Improving a minibinder against a plane tree protein

The target is a putative invertase inhibitor from the London plane tree, Platanus acerifolia. The site of interest is a mostly helical surface on which acidic side chains lie among small polar and hydrophobic ones.

Target sequence: ADIVQGTCKKVAQRSPNVNYDFCVKSLGADPKSHTADLQGLGVISANLAIQHGSKIQTFIGRILKSKVDPALKKYLNDCVGLYADAKSSVQEAIADFKSKDYASANVKMSAALDDSVTCEDGFKEKKGIVSPVTKENKDYVQLTAISLAITKLLGA

The binder is an 80-residue helical minibinder that meets the site with its first helix.

Starting sequence: MPSPIELRRQIRRLIKKMYRYRPAMDDPAYARFLAMLEELREKVREVGNESLEALLEEAQESLKRVHREYKRRKAEEERQ

Predicted structure:
Amino acid sequence: ADIVQGTCKKVAQRSPNVNYDFCVKSLGADPKSHTADLQGLGVISANLAIQHGSKIQTFIGRILKSKVDPALKKYLNDCVGLYADAKSSVQEAIADFKSKDYASANVKMSAALDDSVTCEDGFKEKKGIVSPVTKENKDYVQLTAISLAITKLLGA
Amino acid sequence: MPSPIELRRQIRRLIKKMYRYRPAMDDPAYARFLAMLEELREKVREVGNESLEALLEEAQESLKRVHREYKRRKAEEERQ
Repeated sequence: ADIVQGTCKKVAQRSPNVNYDFCVKSLGADPKSHTADLQGLGVISANLAIQHGSKIQTFIGRILKSKVDPALKKYLNDCVGLYADAKSSVQEAIADFKSKDYASANVKMSAALDDSVTCEDGFKEKKGIVSPVTKENKDYVQLTAISLAITKLLGA
Repeated sequence: MPSPIELRRQIRRLIKKMYRYRPAMDDPAYARFLAMLEELREKVREVGNESLEALLEEAQESLKRVHREYKRRKAEEERQ
């Protein structure tokens, strides 16, 4: 049986933030996922979150170096800080996964997920501001939510 | 006055710090973390944000859990 599909069924059942097809495509894109155990899938999803978060930070950095509305600039700078915090949290969670400290991994993945939500929600505080990273934030939330759900399956 | 975003960041950082401090969460450490949590609670109260209040509740439960587990572990070590 394909562990990716089975895990993604359980993850989607536990987390309304996670679309089953997204989970299967994301994990399945990493060839190591098909021979991983549950802990390994948690780490794979966390690493995907780090990679995706780094791309978001680069994209925001490019927007910030362009001519941009000062009001948008404030919220983009908030997001830069949030994604830096999130990256640190996910890196620590990966170490927690490897040491089988799933309670700690859970807390840190939850923090990273919340940082992305906070980034997206920040743009809603002011009328006339449209987030340039809505899709990217949504994908990040799903990647962190997969890893977060896996900590629960492991007993967190 | 910190924004709701900054308050959320501060509360999340405090929760992570509580878990990092698990090996040393004795009564004095618990008291220090509780004081930091109460300081944040005062700021959140002024904002009146339901989501931040829920996050503070999560932080308080995390602190209690970490402290309880420390004391249980130390009690077990004393019996050995």

All structures and outcomes here come from computation, not from measurement. Each round mutates the working design, meaning the best binder so far, and is judged against it.

Round 1 makes the mutation M36→E, and the variant is predicted to match the working design. Position 36 lies in the binder's second helix, where neither methionine nor glutamate keeps up any contact with the target. That probably explains why a new negative charge makes so little difference. The mutation is not kept.

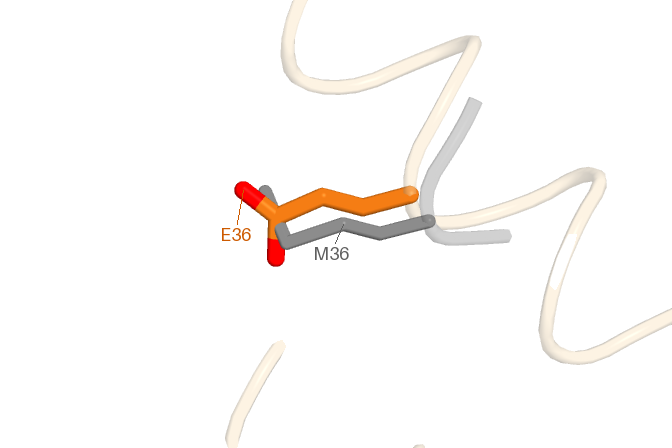
M36→E, with the old side chain in gray and the new one in orange; target residues, blue in these close-ups, are too distant to appear here. Only one of the repeated predictions is pictured each time, with dashes for its possible hydrogen bonds; the text follows the consensus of the predictions, so the two can differ.

In round 2, the call for Y30→F + L63→F + K64→R + A75→R is that predicted binding is down. Binder Y30 is in the second helix and the others are in the third, and none has a lasting contact with the target. Even so, the variant cannot be placed on the target with confidence. The contacts do not explain the loss, and no single mutation can be blamed. All four are dropped.

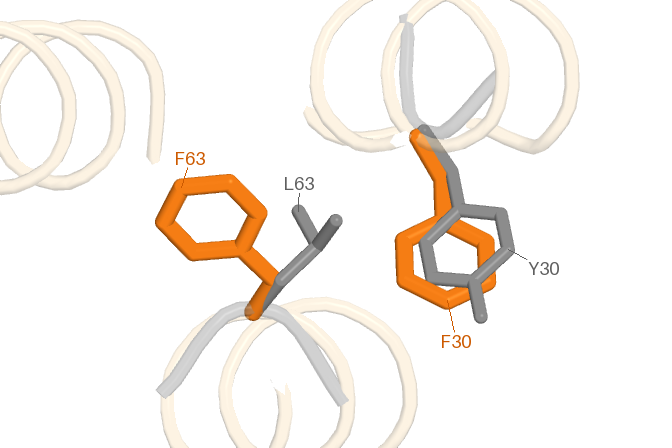
Y30→F + L63→F, with the old binder laid onto the new pose and no target residue near enough to draw.

Round 3 evaluates R22→Y, and the result is modelled as a looser binder than the working design. R22, in the binder's first helix, forms a salt bridge with D101 in a target loop. With tyrosine there, the arrangement of the complex becomes uncertain. A neutral aromatic ring cannot supply the positive charge that pairs with aspartate, which is a plausible cause. Arginine stays.

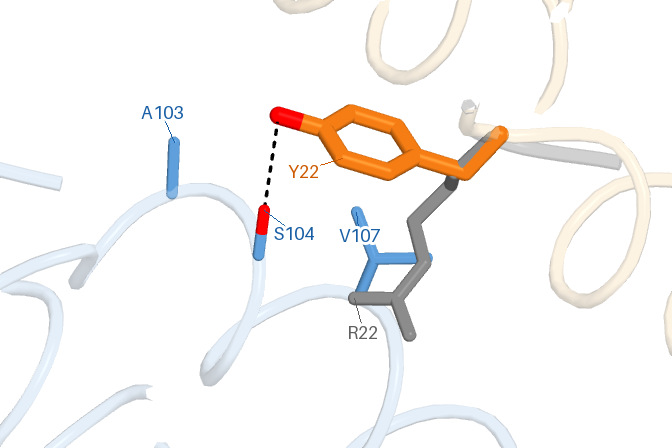
R22→Y with target A103, S104 and V107, the old binder laid onto the new pose.

The variant in round 4, R8→K, is classed as lowering predicted affinity. From the first helix, binder R8 lies against target D114 and T118 and forms a salt bridge with D114. The lysine variant yields no dependable model of the complex. Since the charge is unchanged, the position seems to need something more from arginine, perhaps its reach or its broad, hydrogen-bonding guanidinium group. R8 is retained.

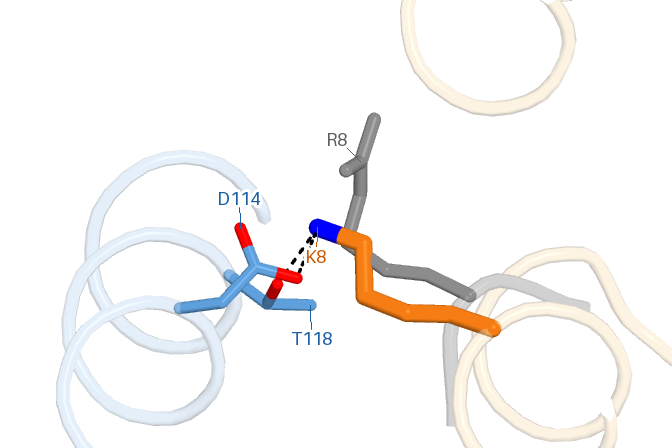
R8→K beside target D114 and T118.

In round 5, R9→Y likely loses to the working design on predicted binding. Binder R9, also in the first helix, rests against target G81 and L82, donates a hydrogen bond to the G81 backbone and pairs with the charge of D85. How the tyrosine variant would sit is unresolved. Glycine leaves the backbone accessible, and a flexible arginine can reach it while also engaging a nearby acid, which a rigid, neutral ring probably cannot imitate. The mutation is discarded.

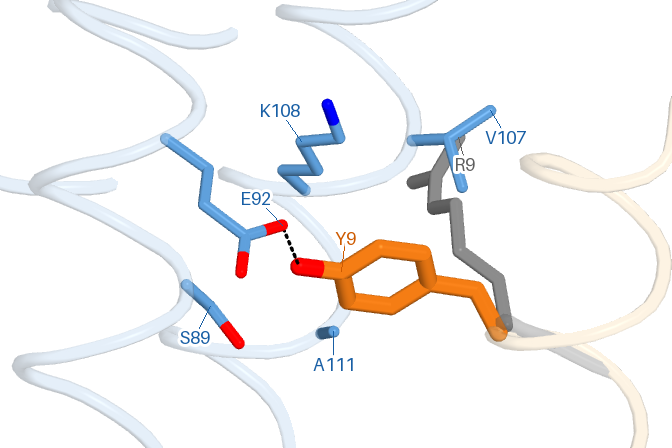
R9→Y with target S89, E92, V107, K108 and A111, the old binder laid onto the new pose.

Round 6 puts I15→Y in the binder's first helix, and this is expected to lower affinity. The isoleucine only grazes target V107, and the tyrosine variant has no trustworthy placement. A light contact does not always mean there is space to fill, and the larger ring may crowd the interface or the binder's own helices. I15 stays.

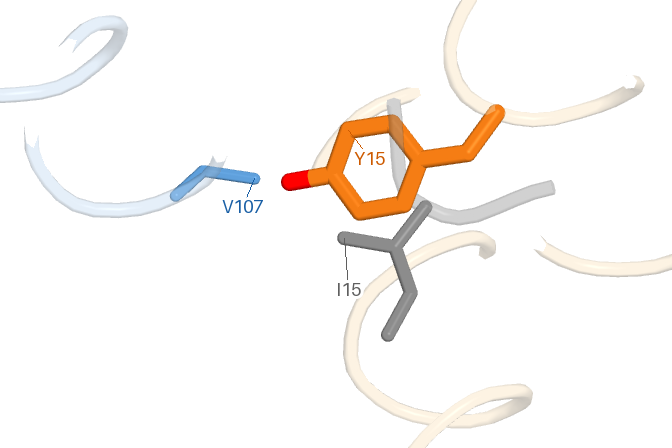
I15→Y beside target V107.

Round 7 makes the mutation I5→A, which is predicted to underperform the working design. Near the start of the first helix, binder I5 leans on target T118. With alanine, the model no longer settles on a clear binding position. A lone methyl group is probably too short to provide the same nonpolar contact, and the mutation is not kept.

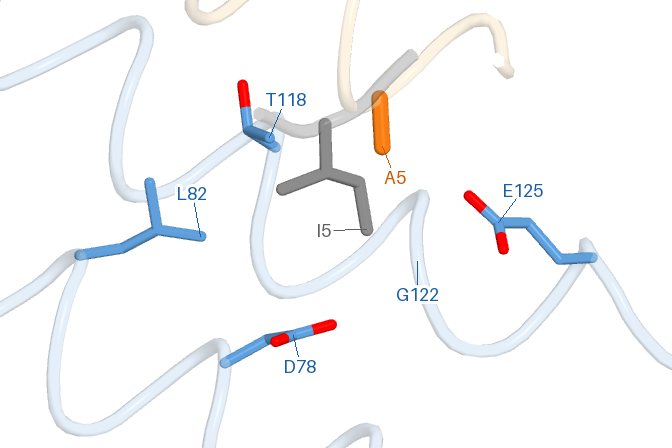
I5→A with target D78, L82, T118, G122 and E125.

In round 8, the call for R22→K is that predicted binding is up. Lysine forms a salt bridge with target D101 just as arginine does, preserving the charge that tyrosine removed. The contacts do not show why it does better, though the shorter side chain may suit the distance to the loop. K22 joins the working design.

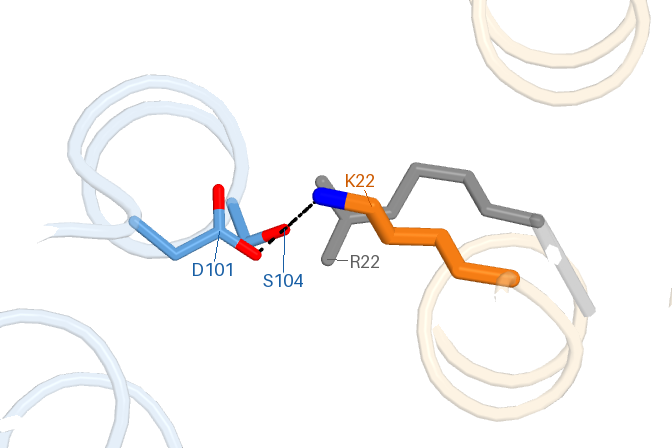
R22→K beside target D101 and S104.

Round 9 evaluates R12→L, and the result is modelled as a far looser binder than the working design. In the middle of the first helix, binder R12 lies over target A111 and D114 and forms a salt bridge with the latter. The leucine variant cannot be positioned reliably. Leucine could suit an alanine neighbor, but it is shorter than arginine and offers the aspartate no polar partner, which may account for the large loss. It is dropped.

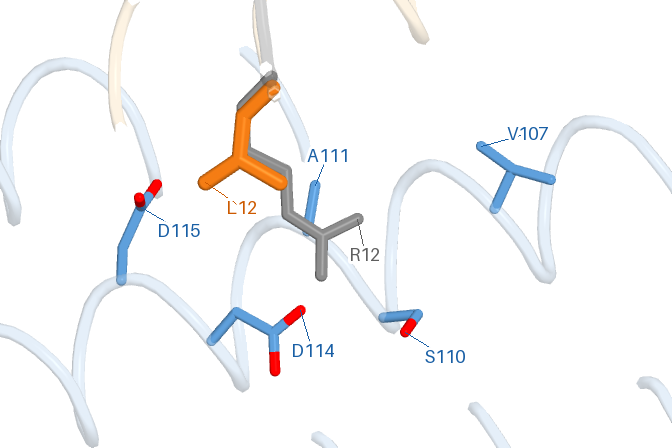
R12→L with target V107, S110, A111, D114 and D115.

The variant in round 10, R12→L + R20→N + S62→V + R65→V, is classed as sharply lowering predicted affinity. It removes the first-helix charges that pair binder R12 with target D114 and binder R20 with target E92. In the third helix, S62 has no stable target contact to lose, and R65 only brushes target A103. The new complex is too uncertain to read contacts from. R12→L does comparable harm alone, so this round says little about the other three mutations. None is kept.

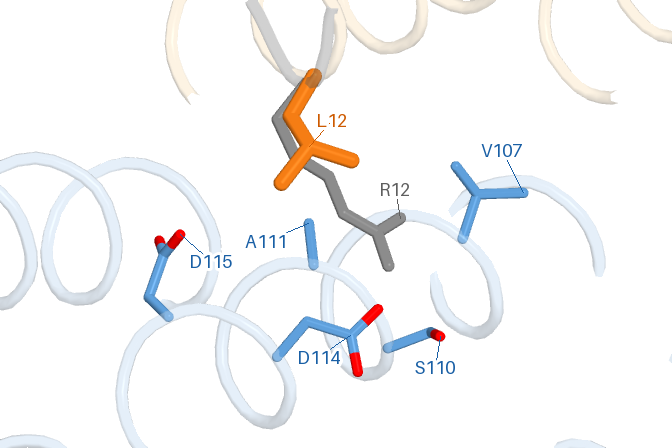
R12→L in the combined variant, with target V107, S110, A111, D114 and D115.

In round 11, S62→W likely ties with the working design on predicted binding. Where serine makes no lasting contact, tryptophan reaches from the third helix to target A103 and V107 and hydrogen-bonds to S104. The binder also shifts. Its R8 gains contact with target L82 and salt bridges with D85 and D115, but its I5 and R8 leave target T118, and its R9 loses the hydrogen bond to the G81 backbone. The gains and losses appear to cancel, a reminder to inspect the whole interface after adding a large side chain. The working design is unchanged.

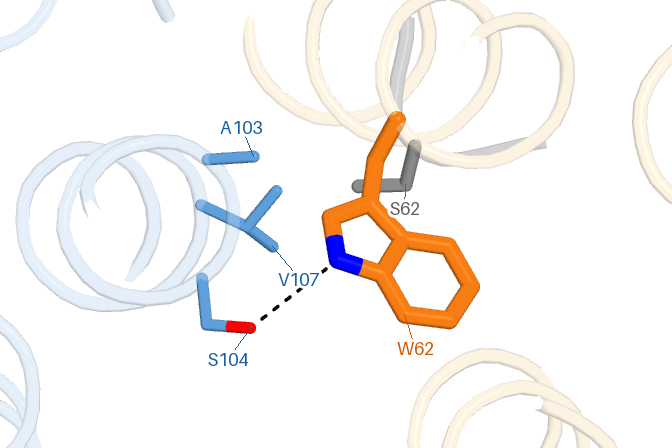
S62→W with target A103, S104 and V107, the old binder laid onto the new pose.

Round 12 puts R12→W in the binder, and this is expected to raise affinity greatly. Tryptophan keeps the contacts with target A111 and D114, adds S110, and replaces the salt bridge to D114 with a hydrogen bond. Binder R8 also gains a hydrogen bond to target T118. The small serine and alanine side chains plausibly leave room for a broad ring, while the indole NH gives the aspartate a partner. Taken with the leucine result, this suggests that position 12 can give up its charge if it remains large and able to donate a hydrogen bond. W12 is carried forward.

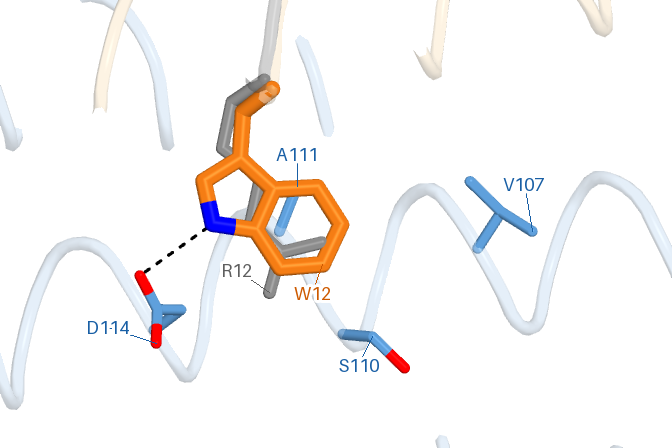
R12→W with target V107, S110, A111 and D114.

Round 13 makes the mutation K16→Q, which is predicted to match the working design. At this first-helix position, both side chains hydrogen-bond to target S89 and lie alongside K108. Binder Y19 also picks up a contact with target A103, with no evident benefit. A long polar side chain seems sufficient at position 16, charged or not. The working design keeps lysine in this round.

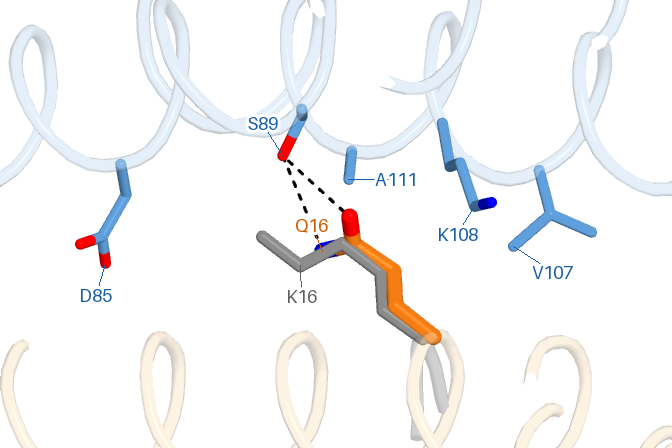
K16→Q with target D85, S89, V107, K108 and A111.

In round 14, the call for K22→Q is that predicted binding is slightly down. In the current model, binder K22 has both its salt bridge to target D101 and a hydrogen bond to S104, and glutamine holds neither. Both neutral replacements at this position have fallen short, which points to a preference for positive charge opposite D101. K22 stays.

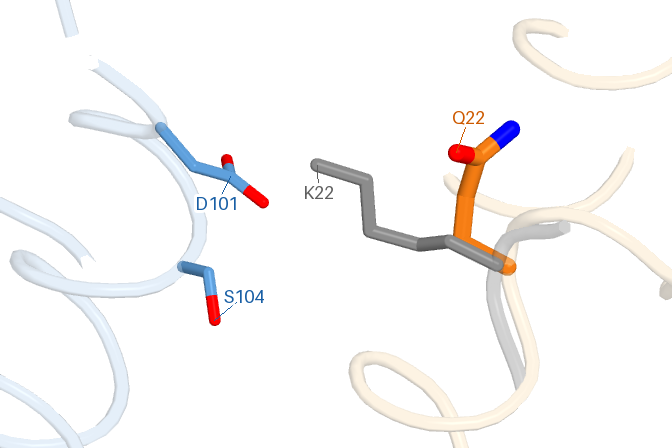
K22→Q beside target D101 and S104.

Round 15 evaluates Y19→V, and the result is modelled as about as tight a binder as the working design. Y19, in the binder's first helix, sits against target S104 and V107, and the much smaller valine reaches the same residues. In this setting, a compact nonpolar side chain apparently does about as much as the ring. With no gain, tyrosine remains.

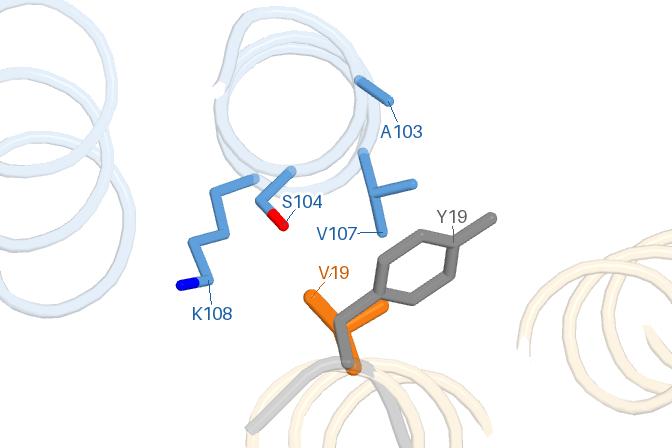
Y19→V with target A103, S104, V107 and K108.

The variant in round 16, I5→V + K16→Q + E57→D + S62→H, is classed as slightly enhancing predicted affinity. Binder I5 by now touches target D78, L82 and T118, and valine preserves those contacts, presumably because it retains branched bulk that alanine lacks. Q16 keeps the hydrogen bond to target S89 and the contact with K108. In the binder's third helix, position 57 has no regular target contact as either acid, while H62 makes a new, glancing contact with target V107. K16→Q was neutral alone and the other mutations are not isolated, so the small gain belongs to the set. All four enter the working design.

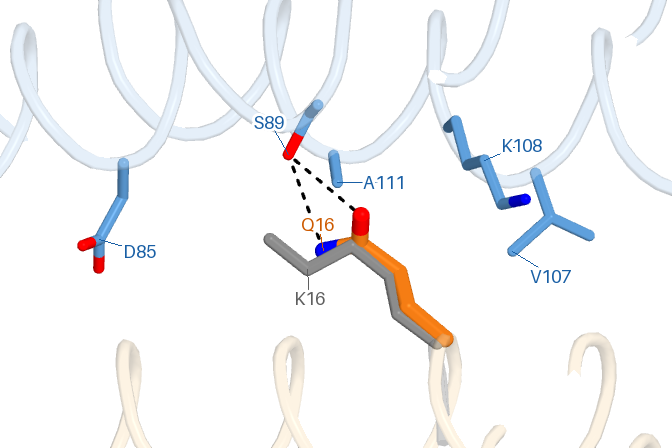
K16→Q in the combined variant, with target D85, S89, V107, K108 and A111.

In round 17, Y19→L likely loses to the working design on predicted binding. The tyrosine now spans target A103, S104 and V107. Leucine keeps S104 and V107 but trades A103 for K108. Meanwhile, binder Q16 loses its own contact with target K108, and binder H62 settles against V107. The rearranged contacts seem a poor substitute for those of the flat ring, and the mutation is dropped.

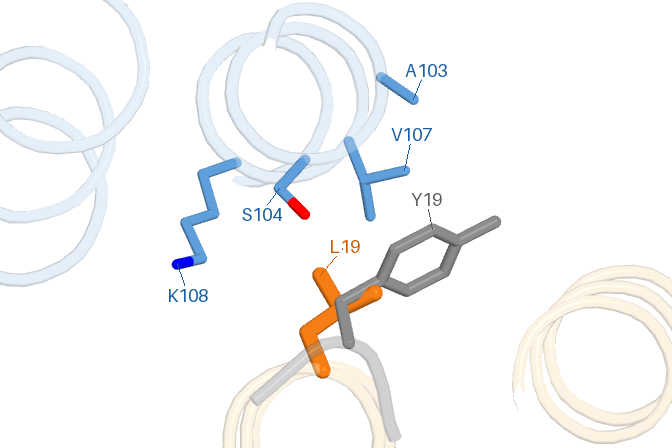
Y19→L with target A103, S104, V107 and K108.

Round 18 puts Y19→I in the binder, and this is expected to lower affinity greatly. Isoleucine touches target S104 and K108 but loses both A103 and V107. Tyrosine, valine and leucine all reach V107, so losing that hydrophobic contact may explain the size of the drop. Leucine and isoleucine also share a contact with K108 that tyrosine and valine lack, hinting that where the side chain points matters more than its size. Valine was tried in an earlier working design, however, so the comparison is imperfect. Y19 stays.

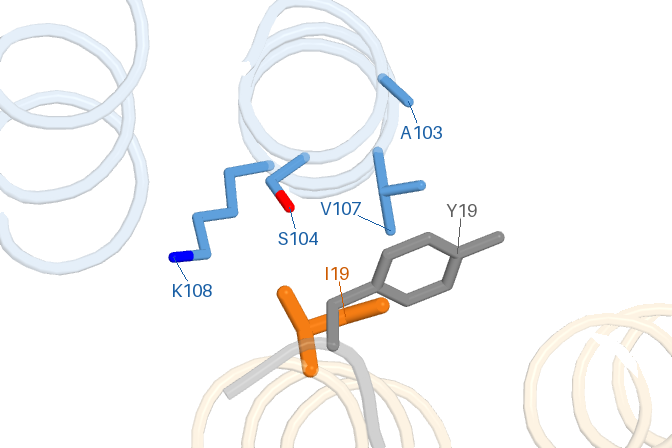
Y19→I with target A103, S104, V107 and K108.

Round 19 makes the mutation R13→H, which is predicted to match the working design. From the first helix, binder R13 forms a salt bridge with target D85, whereas histidine rests against that aspartate and hydrogen-bonds to it. One polar interaction appears to stand in for the other, perhaps helped by binder R9 already offering D85 a positive charge. The mutation is not adopted.

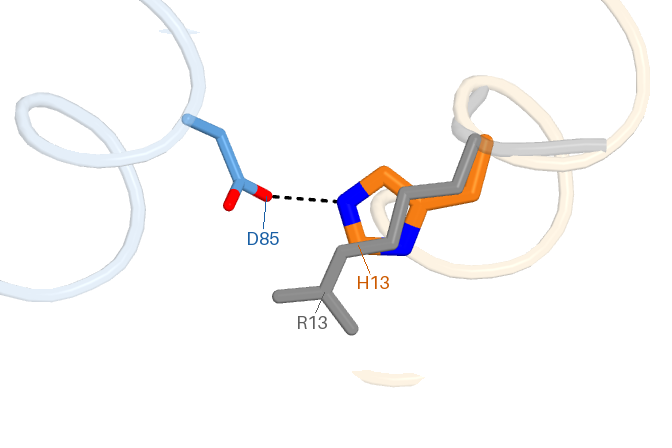
R13→H beside target D85.

The best design overall is the one from round 16, which carries I5→V + R12→W + K16→Q + R22→K + E57→D + S62→H. It is predicted to bind far better than the starting design, and its interface is modelled with confidence.

Final sequence: MPSPVELRRQIWRLIQKMYRYKPAMDDPAYARFLAMLEELREKVREVGNESLEALLDEAQEHLKRVHREYKRRKAEEERQ

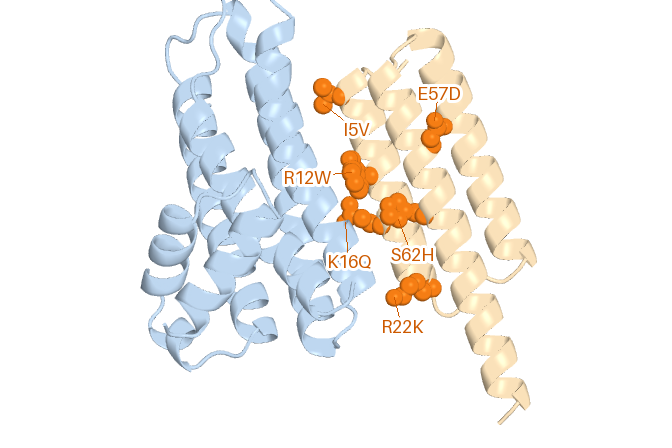
The final complex, with the target in pale blue, the binder in pale orange and the side chains that differ from the start as orange spheres.

Against this target, the predictions favor an interface carried by the binder's first helix, with ring side chains over the small and nonpolar residues and positive charges facing the acids. At binder position 12 they strongly favor tryptophan, which covers target S110 and A111 while hydrogen-bonding to D114. They favor arginine at positions 8 and 9, facing target D114 and D85 respectively, and lysine at 22, facing D101. Binder R20 pairs with target E92, although its contribution is never tested alone. Position 5 suits a branched hydrophobic residue near target L82 and T118, and position 19 suits tyrosine across target A103, S104 and V107, with valine a match in an earlier design. There is more freedom at 13 and 16, where histidine and glutamine preserve polar links to target D85 and S89.

The predictions disfavor alanine at binder position 5, lysine at 8, tyrosine at 9 or 15, leucine at 12, leucine or isoleucine at 19, and the neutral residues tried at 22. No mutation tested alone in the second or third helix improves predicted binding. Even a conservative swap needs judging in its own surroundings, since the same change from arginine to lysine lowers predicted affinity at position 8 and raises it at position 22.